Mutational analysis of a minibinder against 5-hydroxyisourate hydrolase

The target was 5-hydroxyisourate hydrolase from Callorhinchus milii.

Target sequence: MSIRRLQRVQDHFLTVKGKDSAACSMPTSPLTTHILNTAQGVPAASVAISISRLESQGWTEVAKGITNSDGRCPGLFTPQTFSAGTYKMQFETGDYWQSLQQSSVYPYVQIVFNISDVSQKYHIALLLSPFSYTTYRGS

Starting binder sequence: SLEEEIRIVERMISDTQREIRNLKRYLAGLGEDEEAYDYIKEAIPDFERRERRLQRILYELKAQQ

A model of the two together, with the target as the first chain:
């Protein structure tokens, strides 16, 4: 986290400090995503996403959604109980490129990751072009 | 062929350069409090490193002509 980002967080906390800390304790989703089209420099809107958790019989879908105009999917993953495990996010990027009259060598993108510490926030960023993708884990 | 390999790497460099410009433009439009600010700021040097590797590969391929 940059010094400037830390300072903004401290300023927000100080601004809200006169209110009870319950407003600062409202939970965000423990698992979020953001998709940026780096070929065009815009958020990737209307990308279908699914989240699955690996169980004894294979993958079980635990969430699905579609990105908004900012390339985000708020409320995608809001489980009653956030469990440790192996998770998969699938992004329907082939359909996205097809909607832009472009082709991609990737019919979809899957990102598979482990969650062992359920107290952490997991932000999966996807930087997307027709022939390449890069993922970053934020928190 | 060597000529085809050179053309492929040249295209990869051009695409990477465009992506770097797009990332820098997108970052300049973000406030520092947005979640994307941090990961795009981290991504730019990674893409610049990718371009440098491709430029070295291109140089070596051209030396074989």
């Amino acid at each position: 986290m940059s010094i400037r980002r830390l300072q903004r967080v401290q300023d927000h906390f100080l601004t809200v400090k006169g209110k009870d800390s319950a407003a600062c304790s409202m939970p965000t989703s423990p698992l979020t995503t953001h998709i940026l089209n780096t070929a065009q420099g815009v958020p990737a809107a209307s990308v279908a996403i699914s989240i699955s958790r690996l169980e004894s019989q294979g993958w079980t879908e635990v969430a699905k959604g579609i990105t908004n105009s900012d390339g985000r999917c708020p409320g995608l993953f809001t489980p009653q109980t956030f469990s440790a495990g192996t998770y998969k996010m699938q992004f329907e990027t082939g359909d996205y490129w097809q909607s832009l009259q472009q082709s991609s060598v990737y019919p979809y993108v899957q990102i598979v990751f482990n969650i062992s510490d359920v107290s952490q926030k997991y932000h999966i960023a996807l930087l997307l072009s027709p022939f390449s993708y890069t993922t970053y884990r934020g928190s | 062929s060597l000529e085809e390999e050179i053309r492929i790497v040249e295209r990869m460099i051009s695409d990477t350069q465009r992506e770097i410009r797009n990332l820098k433009r997108y970052l300049a439009g973000l406030g520092e409090d947005e979640e994307a600010y941090d990961y795009i700021k981290e991504a730019i040097p990674d893409f610049e490193r990718r371009e440098r590797r491709l430029q070295r590969i291109l140089y070596e391929l051209k030396a074989q002509q």

All structures and binding outcomes described here were computed, and none was measured.

The first mutant combined Leu23Val and Glu32Tyr. Leu23, in helix 1 of the binder, lay against target Thr38, while Glu32, in the loop between the helices, had no consistent contact. On this prediction, the pair would make binding weaker. The mutant could not be placed reliably on the target, and the starting sequence remained the working design. The shorter valine may have reached Thr38 less well, although its effect could not be separated from that of the tyrosine.

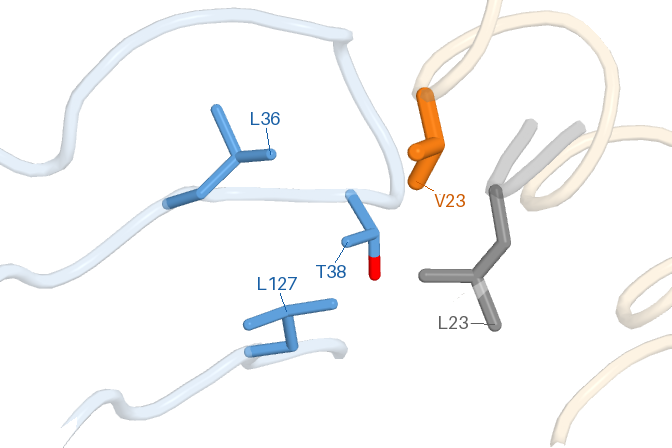
Leu23Val is shown with target Leu36, Thr38 and Leu127, with the old side chain in gray, the new one in orange and target residues in blue. Each close-up shows one of several predicted models, with close polar atoms joined by dashes; the text goes by what most predictions agree on, which may be fewer bonds.

Asp46Val and Phe47His altered helix 2, where Asp46 hydrogen-bonded to and rested against target Tyr136, and Phe47 contacted target Leu127. With both in place, predicted binding was weaker than for the working design. No dependable binding mode emerged, and the pair was dropped. Valine cannot form a side-chain hydrogen bond, and histidine is a more polar partner for leucine, so either could have contributed.

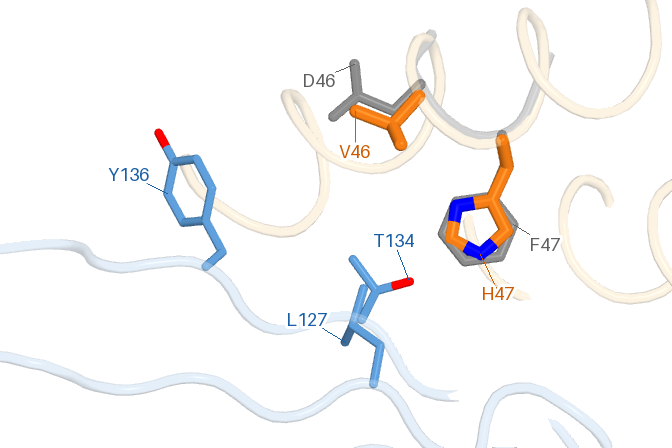
Phe47His and Asp46Val are shown with target Leu127, Thr134 and Tyr136.

Asn22Tyr and Leu23Gln changed neighbors in helix 1. Asn22 hydrogen-bonded to the target backbone at Thr38 and Ala39 and touched Gly41, while Leu23 met Thr38 in the same target loop. This mutant was predicted to bind far less strongly. Its position on the target was uncertain, and it was not kept. A bulky ring probably could not reproduce the backbone bonds of a compact amide, and glutamine also made a nonpolar contact site polar.

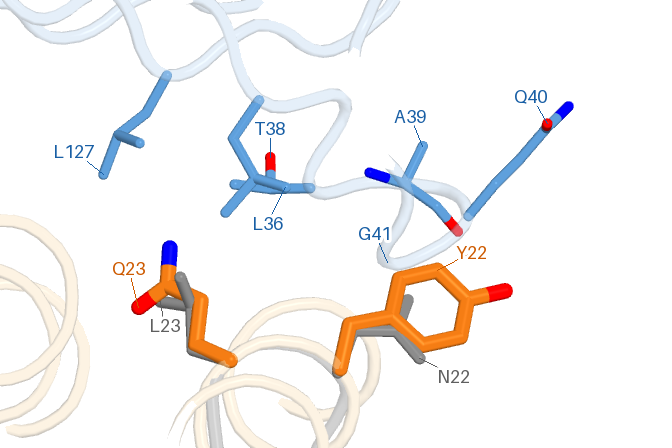
Asn22Tyr and Leu23Gln are overlaid on the earlier pose beside target Thr38, Ala39, Gln40 and Gly41.

Tyr39Glu was paired with Asp46Glu in helix 2. Tyr39 hydrogen-bonded to target His34 and covered the target's strand residues His34, Ala125 and Leu127, and Asp46 bonded to target Tyr136. The mutations made modelled binding much weaker and were discarded. New contacts could not be assigned with confidence. Replacing an aromatic ring with a charge over a largely nonpolar surface was a plausible cause, though the longer acid at position 46 may have mattered too.

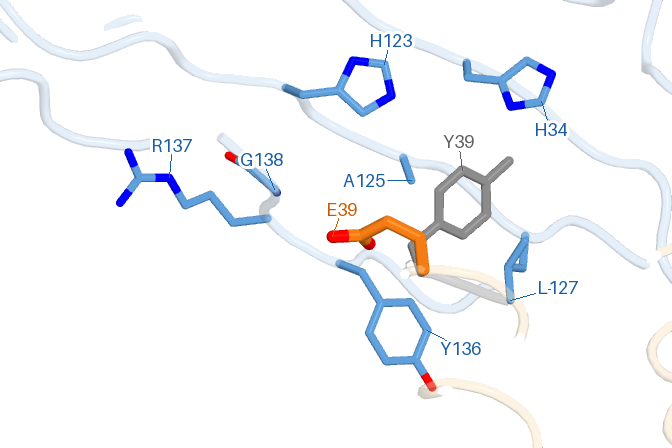
Tyr39Glu is overlaid on the earlier pose near target His34, His123, Ala125, Leu127 and Tyr136.

The next mutant carried Glu19Leu and Ala36Phe. Glu19, in helix 1, touched and hydrogen-bonded to target Thr38, and Ala36, in helix 2, grazed target His34 and Arg72. By this calculation, the pair would weaken binding greatly. The mutant found no well-defined placement and was set aside. Leucine could not supply the hydrogen bond, and phenylalanine may have been too large for the space around position 36.

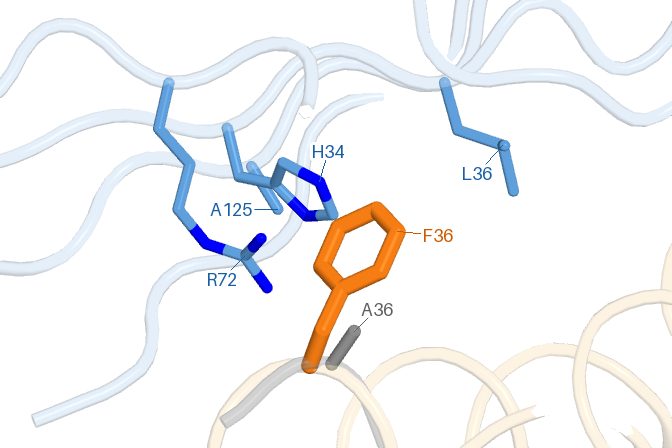
Ala36Phe is overlaid on the earlier pose with target His34, Leu36, Arg72 and Ala125.

Ala36Leu and Asp46Ile replaced the same lightly contacting alanine and the aspartate bonded to target Tyr136. With these in place, computed binding was far weaker than for the working design. The modelled complex was unreliable, and neither mutation was retained. Crowding at position 36 and loss of a polar partner for Tyr136 were again possible, but neither position was ever mutated alone.

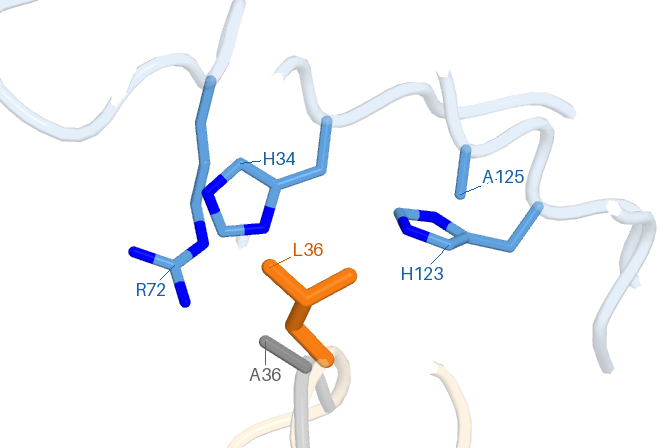
Ala36Leu is shown with target His34, Arg72, His123 and Ala125.

Tyr26Val and Ala43Met affected both helices. Tyr26, in helix 1, lay against target Leu36 and Pro43, and binder Ala43, in helix 2, sat against target Tyr136. The mutant was expected to bind much less strongly. It yielded no trustworthy contacts and was rejected. Valine probably covered less of the leucine and proline surface than the ring had, while methionine may have needed more room than was available.

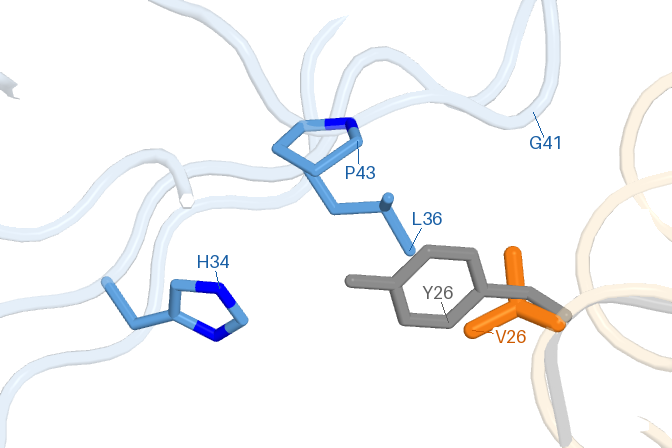
Tyr26Val is overlaid on the earlier pose with target His34, Leu36, Gly41 and Pro43.

Tyr26His changed that ring again, together with Glu35Trp in the binder's loop, where Glu35 formed a salt bridge with target Arg72 and touched target His123. The two mutations sharply reduced predicted binding. The binder's orientation was left in doubt, and the working design stayed unchanged. Tryptophan removed a negative charge facing the arginine, and histidine offered a smaller, more polar ring to target Leu36 and Pro43; either might explain the loss.

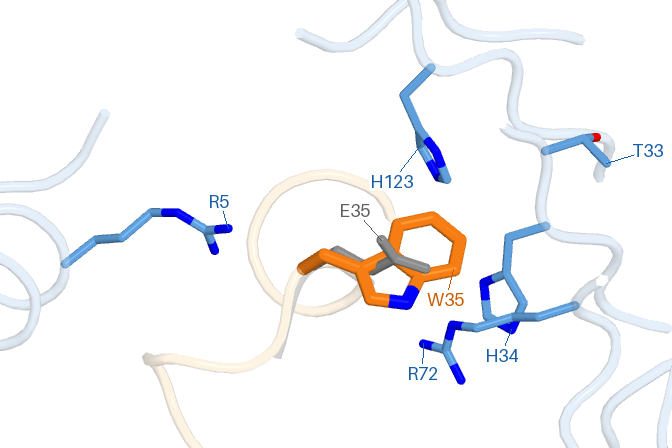
Glu35Trp is overlaid on the earlier pose near target His34, Arg72 and His123.

Asp15Asn was introduced alone, at a helix 1 position with no persistent target contact. On this prediction, it would make binding stronger, and it entered the working design. Asn15 now rested against target Phe131, while binder Asp46 lost its packing against target Tyr136 but kept the hydrogen bond. A neutral amide was probably easier to accommodate beside a nonpolar ring than a charged carboxylate, which prefers to stay surrounded by water.

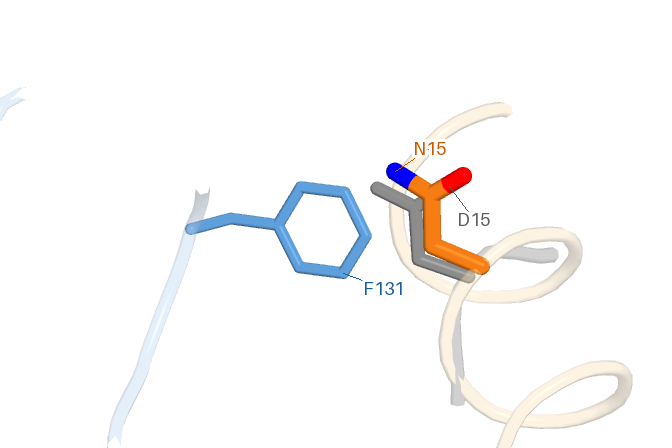
Asp15Asn is shown with target Phe131.

Glu34Asp and Arg50Lys were then tested together. Glu34, in the loop, had no regular partner, and Arg50, in helix 2, by now only brushed target Ser132 and Thr134. With the pair in place, modelled binding was stronger than for the working design, and both were carried forward. Asp34 formed a salt bridge with target Arg72, whereas Lys50 just reached Ser132. Binder Tyr26 and Glu35 gained hydrogen bonds to target His34 and Thr32, respectively, and binder Asn15 lost its contact with Phe131. The shorter acid may have settled the loop against the target, although its contribution was not isolated.

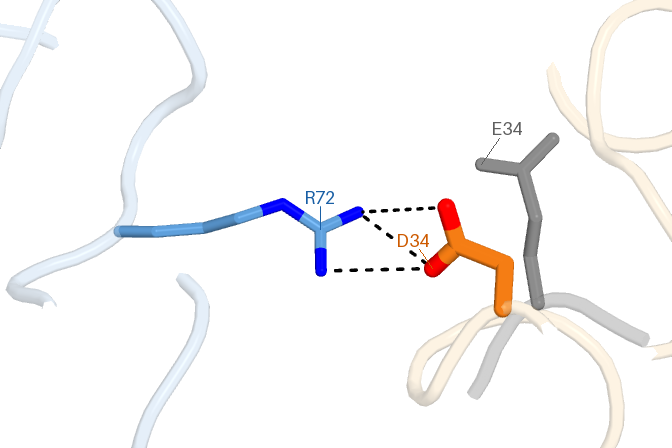
Glu34Asp is shown with target Arg72.

Lys50Arg restored the original residue near target Ser132 and was accompanied by Gln64Met, at a noncontacting position near the end of helix 2. This mutant was predicted to bind about as strongly as the working design and was not adopted. Arg50 hydrogen-bonded to target Thr134, and Met64 made no lasting contact. The added bond brought no evident benefit, which suggested that either basic residue served at position 50 and that the preceding gain owed more to Asp34.

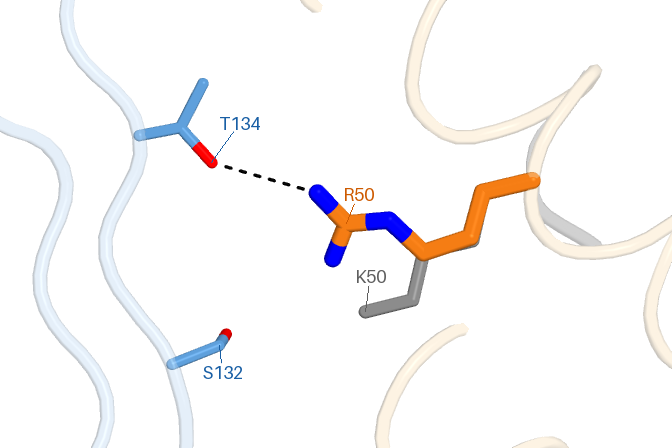
Lys50Arg is shown with target Ser132 and Thr134.

Leu27Phe, in helix 1, and Ile57Glu, in helix 2, replaced residues that had no sustained contact with the target. The pair strengthened computed binding and joined the working design. Neither new residue engaged the target, so the contacts did not explain the result. An indirect effect on helix packing or overall charge was possible.

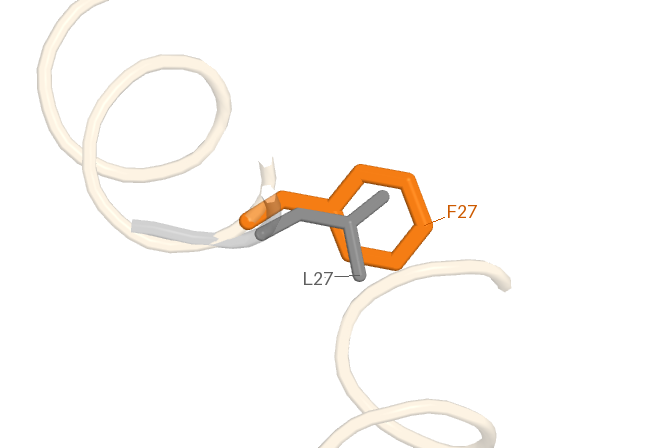
Leu27Phe is shown, with no target residue close enough to be drawn.

Glu19Pro replaced the helix 1 glutamate that hydrogen-bonded to target Thr38. According to the model, it would make binding much weaker, and it was not kept. Pro19 lay against target Ala39 and Gln40. Binder Asn22 exchanged its bonds to the target backbone at Thr38 and Ala39 for one at Gln40, binder Leu23 moved from Thr38 to Gly41, and binder Tyr26 gained a bond to target Asp70. Proline lacks a backbone amide hydrogen and tends to distort helices, which may have shifted helix 1 along the target loop.

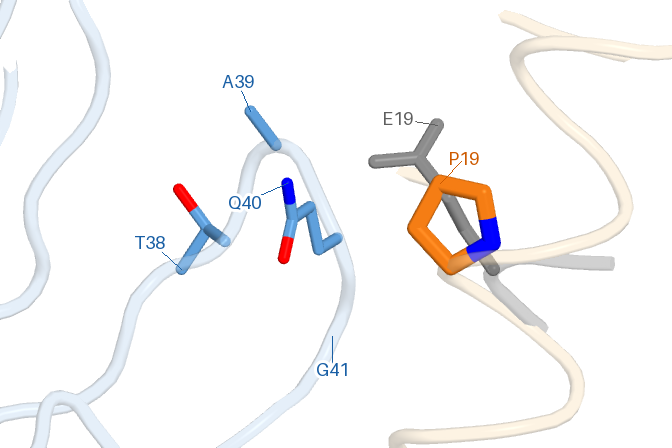
Glu19Pro is shown with target Thr38, Ala39, Gln40 and Gly41, with the old binder overlaid on the new pose.

Glu42Gln and Asp46Phe removed two helix 2 acids beside target Tyr136, the first packed against it and the second hydrogen-bonded to it. With these substitutions, expected binding fell below that of the working design, and both were dropped. Each new side chain only skimmed Tyr136, although binder Leu23 gained a contact with target Leu127. Phenylalanine apparently gave up the hydrogen bond without gaining useful ring packing, and the looser contact at position 42 may have added to the cost.

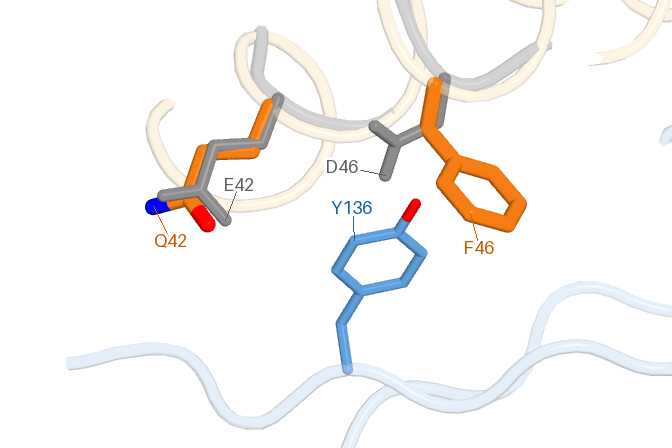
Asp46Phe and Glu42Gln are shown with target Tyr136.

Tyr39Gln changed a residue that by this stage hydrogen-bonded to target His34 and contacted target His34, His123, Ala125, Leu127 and Tyr136. The mutant was predicted to bind far less strongly and was rejected. Gln39 bonded to the backbone of target His123 and touched target Ala125, Tyr136 and Gly138, but no longer reached His34 or Leu127. Binder Tyr26 also parted from target Pro43. As the earlier glutamate had suggested, a flexible polar chain seemed a poor substitute for a ring that both covered the strands and offered a hydroxyl.

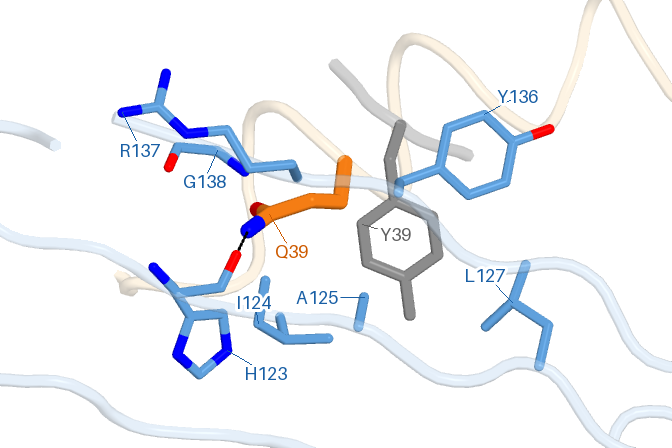
Tyr39Gln is shown with target His123, Ala125, Leu127, Tyr136 and Gly138.

Glu19Gln exchanged the acid bonded to target Thr38 for the corresponding amide. It made essentially no difference to modelled binding, and Glu19 was retained. Gln19 preserved the hydrogen bond and packing at Thr38 and also touched target Phe131, as did binder Asn15, while binder Leu23 reached target Leu127. Considered with the leucine and proline mutants, this suggested that position 19 called for a helix-compatible hydrogen-bonding residue, with or without a charge.

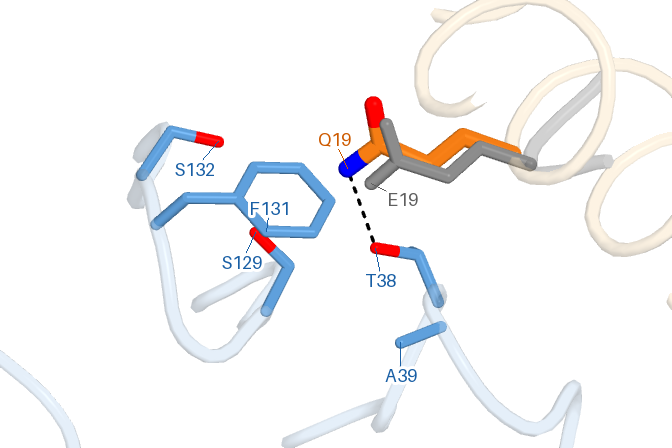
Glu19Gln is shown with target Thr38, Ala39, Ser129, Phe131 and Ser132.

Ala43Met was next examined alone, replacing the methyl group that sat against target Tyr136. On this prediction, it would weaken binding greatly, and it was discarded. Met43 contacted target Leu127, Thr134 and Tyr136, and the hydrogen bond to Tyr136 passed from binder Asp46 to binder Glu42. Although it touched more of the target, the longer side chain probably disturbed the close seating of helix 2.

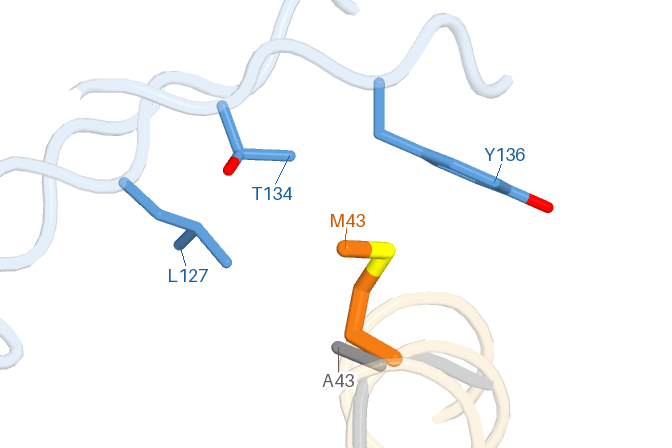
Ala43Met is shown with target Leu127, Thr134 and Tyr136, with the old binder overlaid on the new pose.

Tyr26Ile was combined with Ala43Phe. Tyr26 hydrogen-bonded to target His34 and lay across target His34, Leu36 and Pro43, while Ala43 met target Tyr136. With both in place, computed binding was much weaker than for the working design, and neither was kept. Ile26 touched only target Gly41, and Phe43 contacted target Leu127, Thr134 and Tyr136. Among other rearrangements, binder Glu35 left target Thr32 and His123 for Arg72, and binder Tyr39 lost Leu127. Both the missing ring at position 26 and the added bulk at position 43 may have contributed.

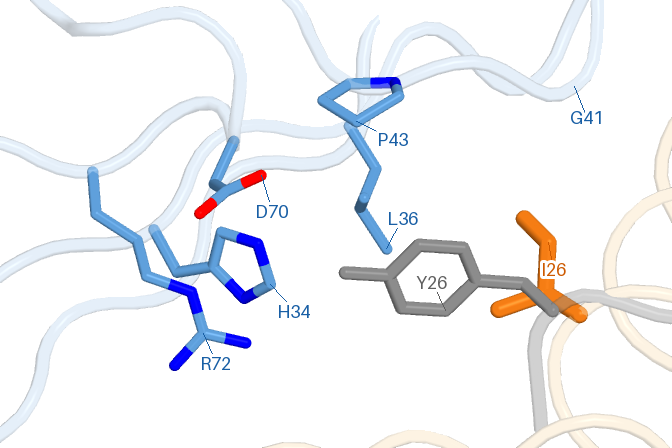
Tyr26Ile is shown with target His34, Leu36, Gly41 and Pro43.

Ala43Ile substituted a branched side chain for the alanine beside target Tyr136. The mutant was expected to bind far less strongly and was not adopted. Ile43 touched target Leu127 and Tyr136, but binder Tyr39 lost Leu127, and binder Glu42 again replaced Asp46 as the hydrogen-bond partner of Tyr136. Every larger residue tried here accompanied a large predicted loss, consistent with a site that had room for little more than a methyl group.

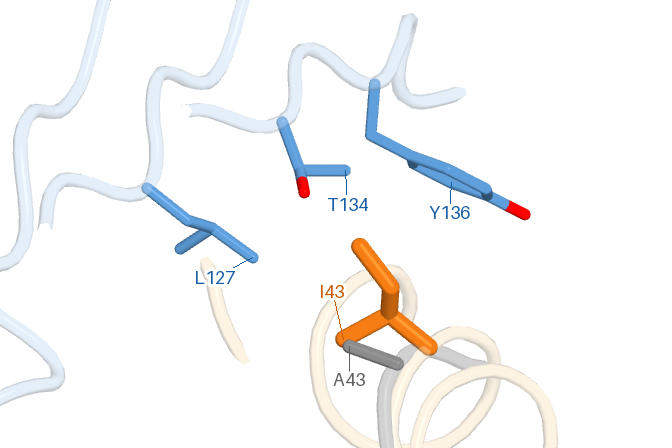
Ala43Ile is shown with target Leu127, Thr134 and Tyr136.

The best design overall carried Asp15Asn, Leu27Phe, Glu34Asp, Arg50Lys and Ile57Glu. It was predicted to bind far more strongly than the starting binder, and its interface was modelled with confidence.

Final binder sequence: SLEEEIRIVERMISNTQREIRNLKRYFAGLGEDDEAYDYIKEAIPDFERKERRLQRELYELKAQQ

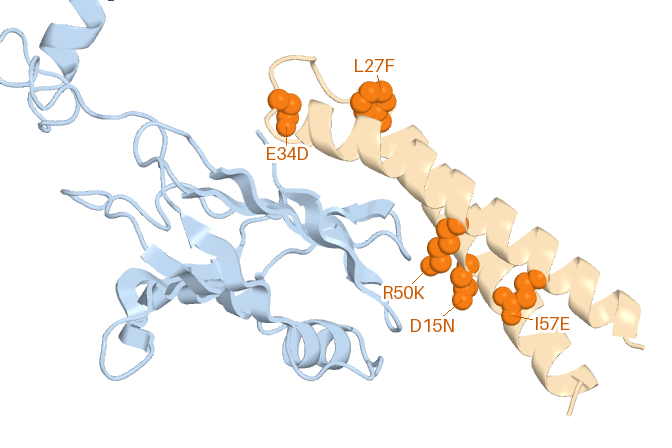
The final complex is shown with the target in pale blue, the binder in pale orange and the side chains that differ from the start as orange spheres.

Taken together, the predictions favored a binder with tyrosines at positions 26 and 39, both hydrogen-bonded to target His34, their rings covering the surface around target Leu36, Pro43, Ala125 and Leu127. In helix 2 they favored a small alanine at position 43 against target Tyr136, flanked by Glu42 and a hydrogen-bonding Asp46, with nonpolar Phe47 on target Leu127. The target loop around Thr38 and Ala39 was best matched by backbone hydrogen bonds from binder Arg18 and Asn22, glutamate or glutamine at position 19 and leucine at position 23, with neutral asparagine preferred to aspartate at position 15. The favored binder loop was acidic, with Asp34 paired to target Arg72 and Glu35 bonded to target Thr32.

The predictions argued most directly against proline at binder position 19, loss of the tyrosine at 39 and larger residues at 43, even when these created new contacts. Evidence against enlarging Ala36 or replacing Asn22, Leu23, Tyr26, Glu35, Glu42, Asp46 or Phe47 came only from paired mutations and was correspondingly less certain.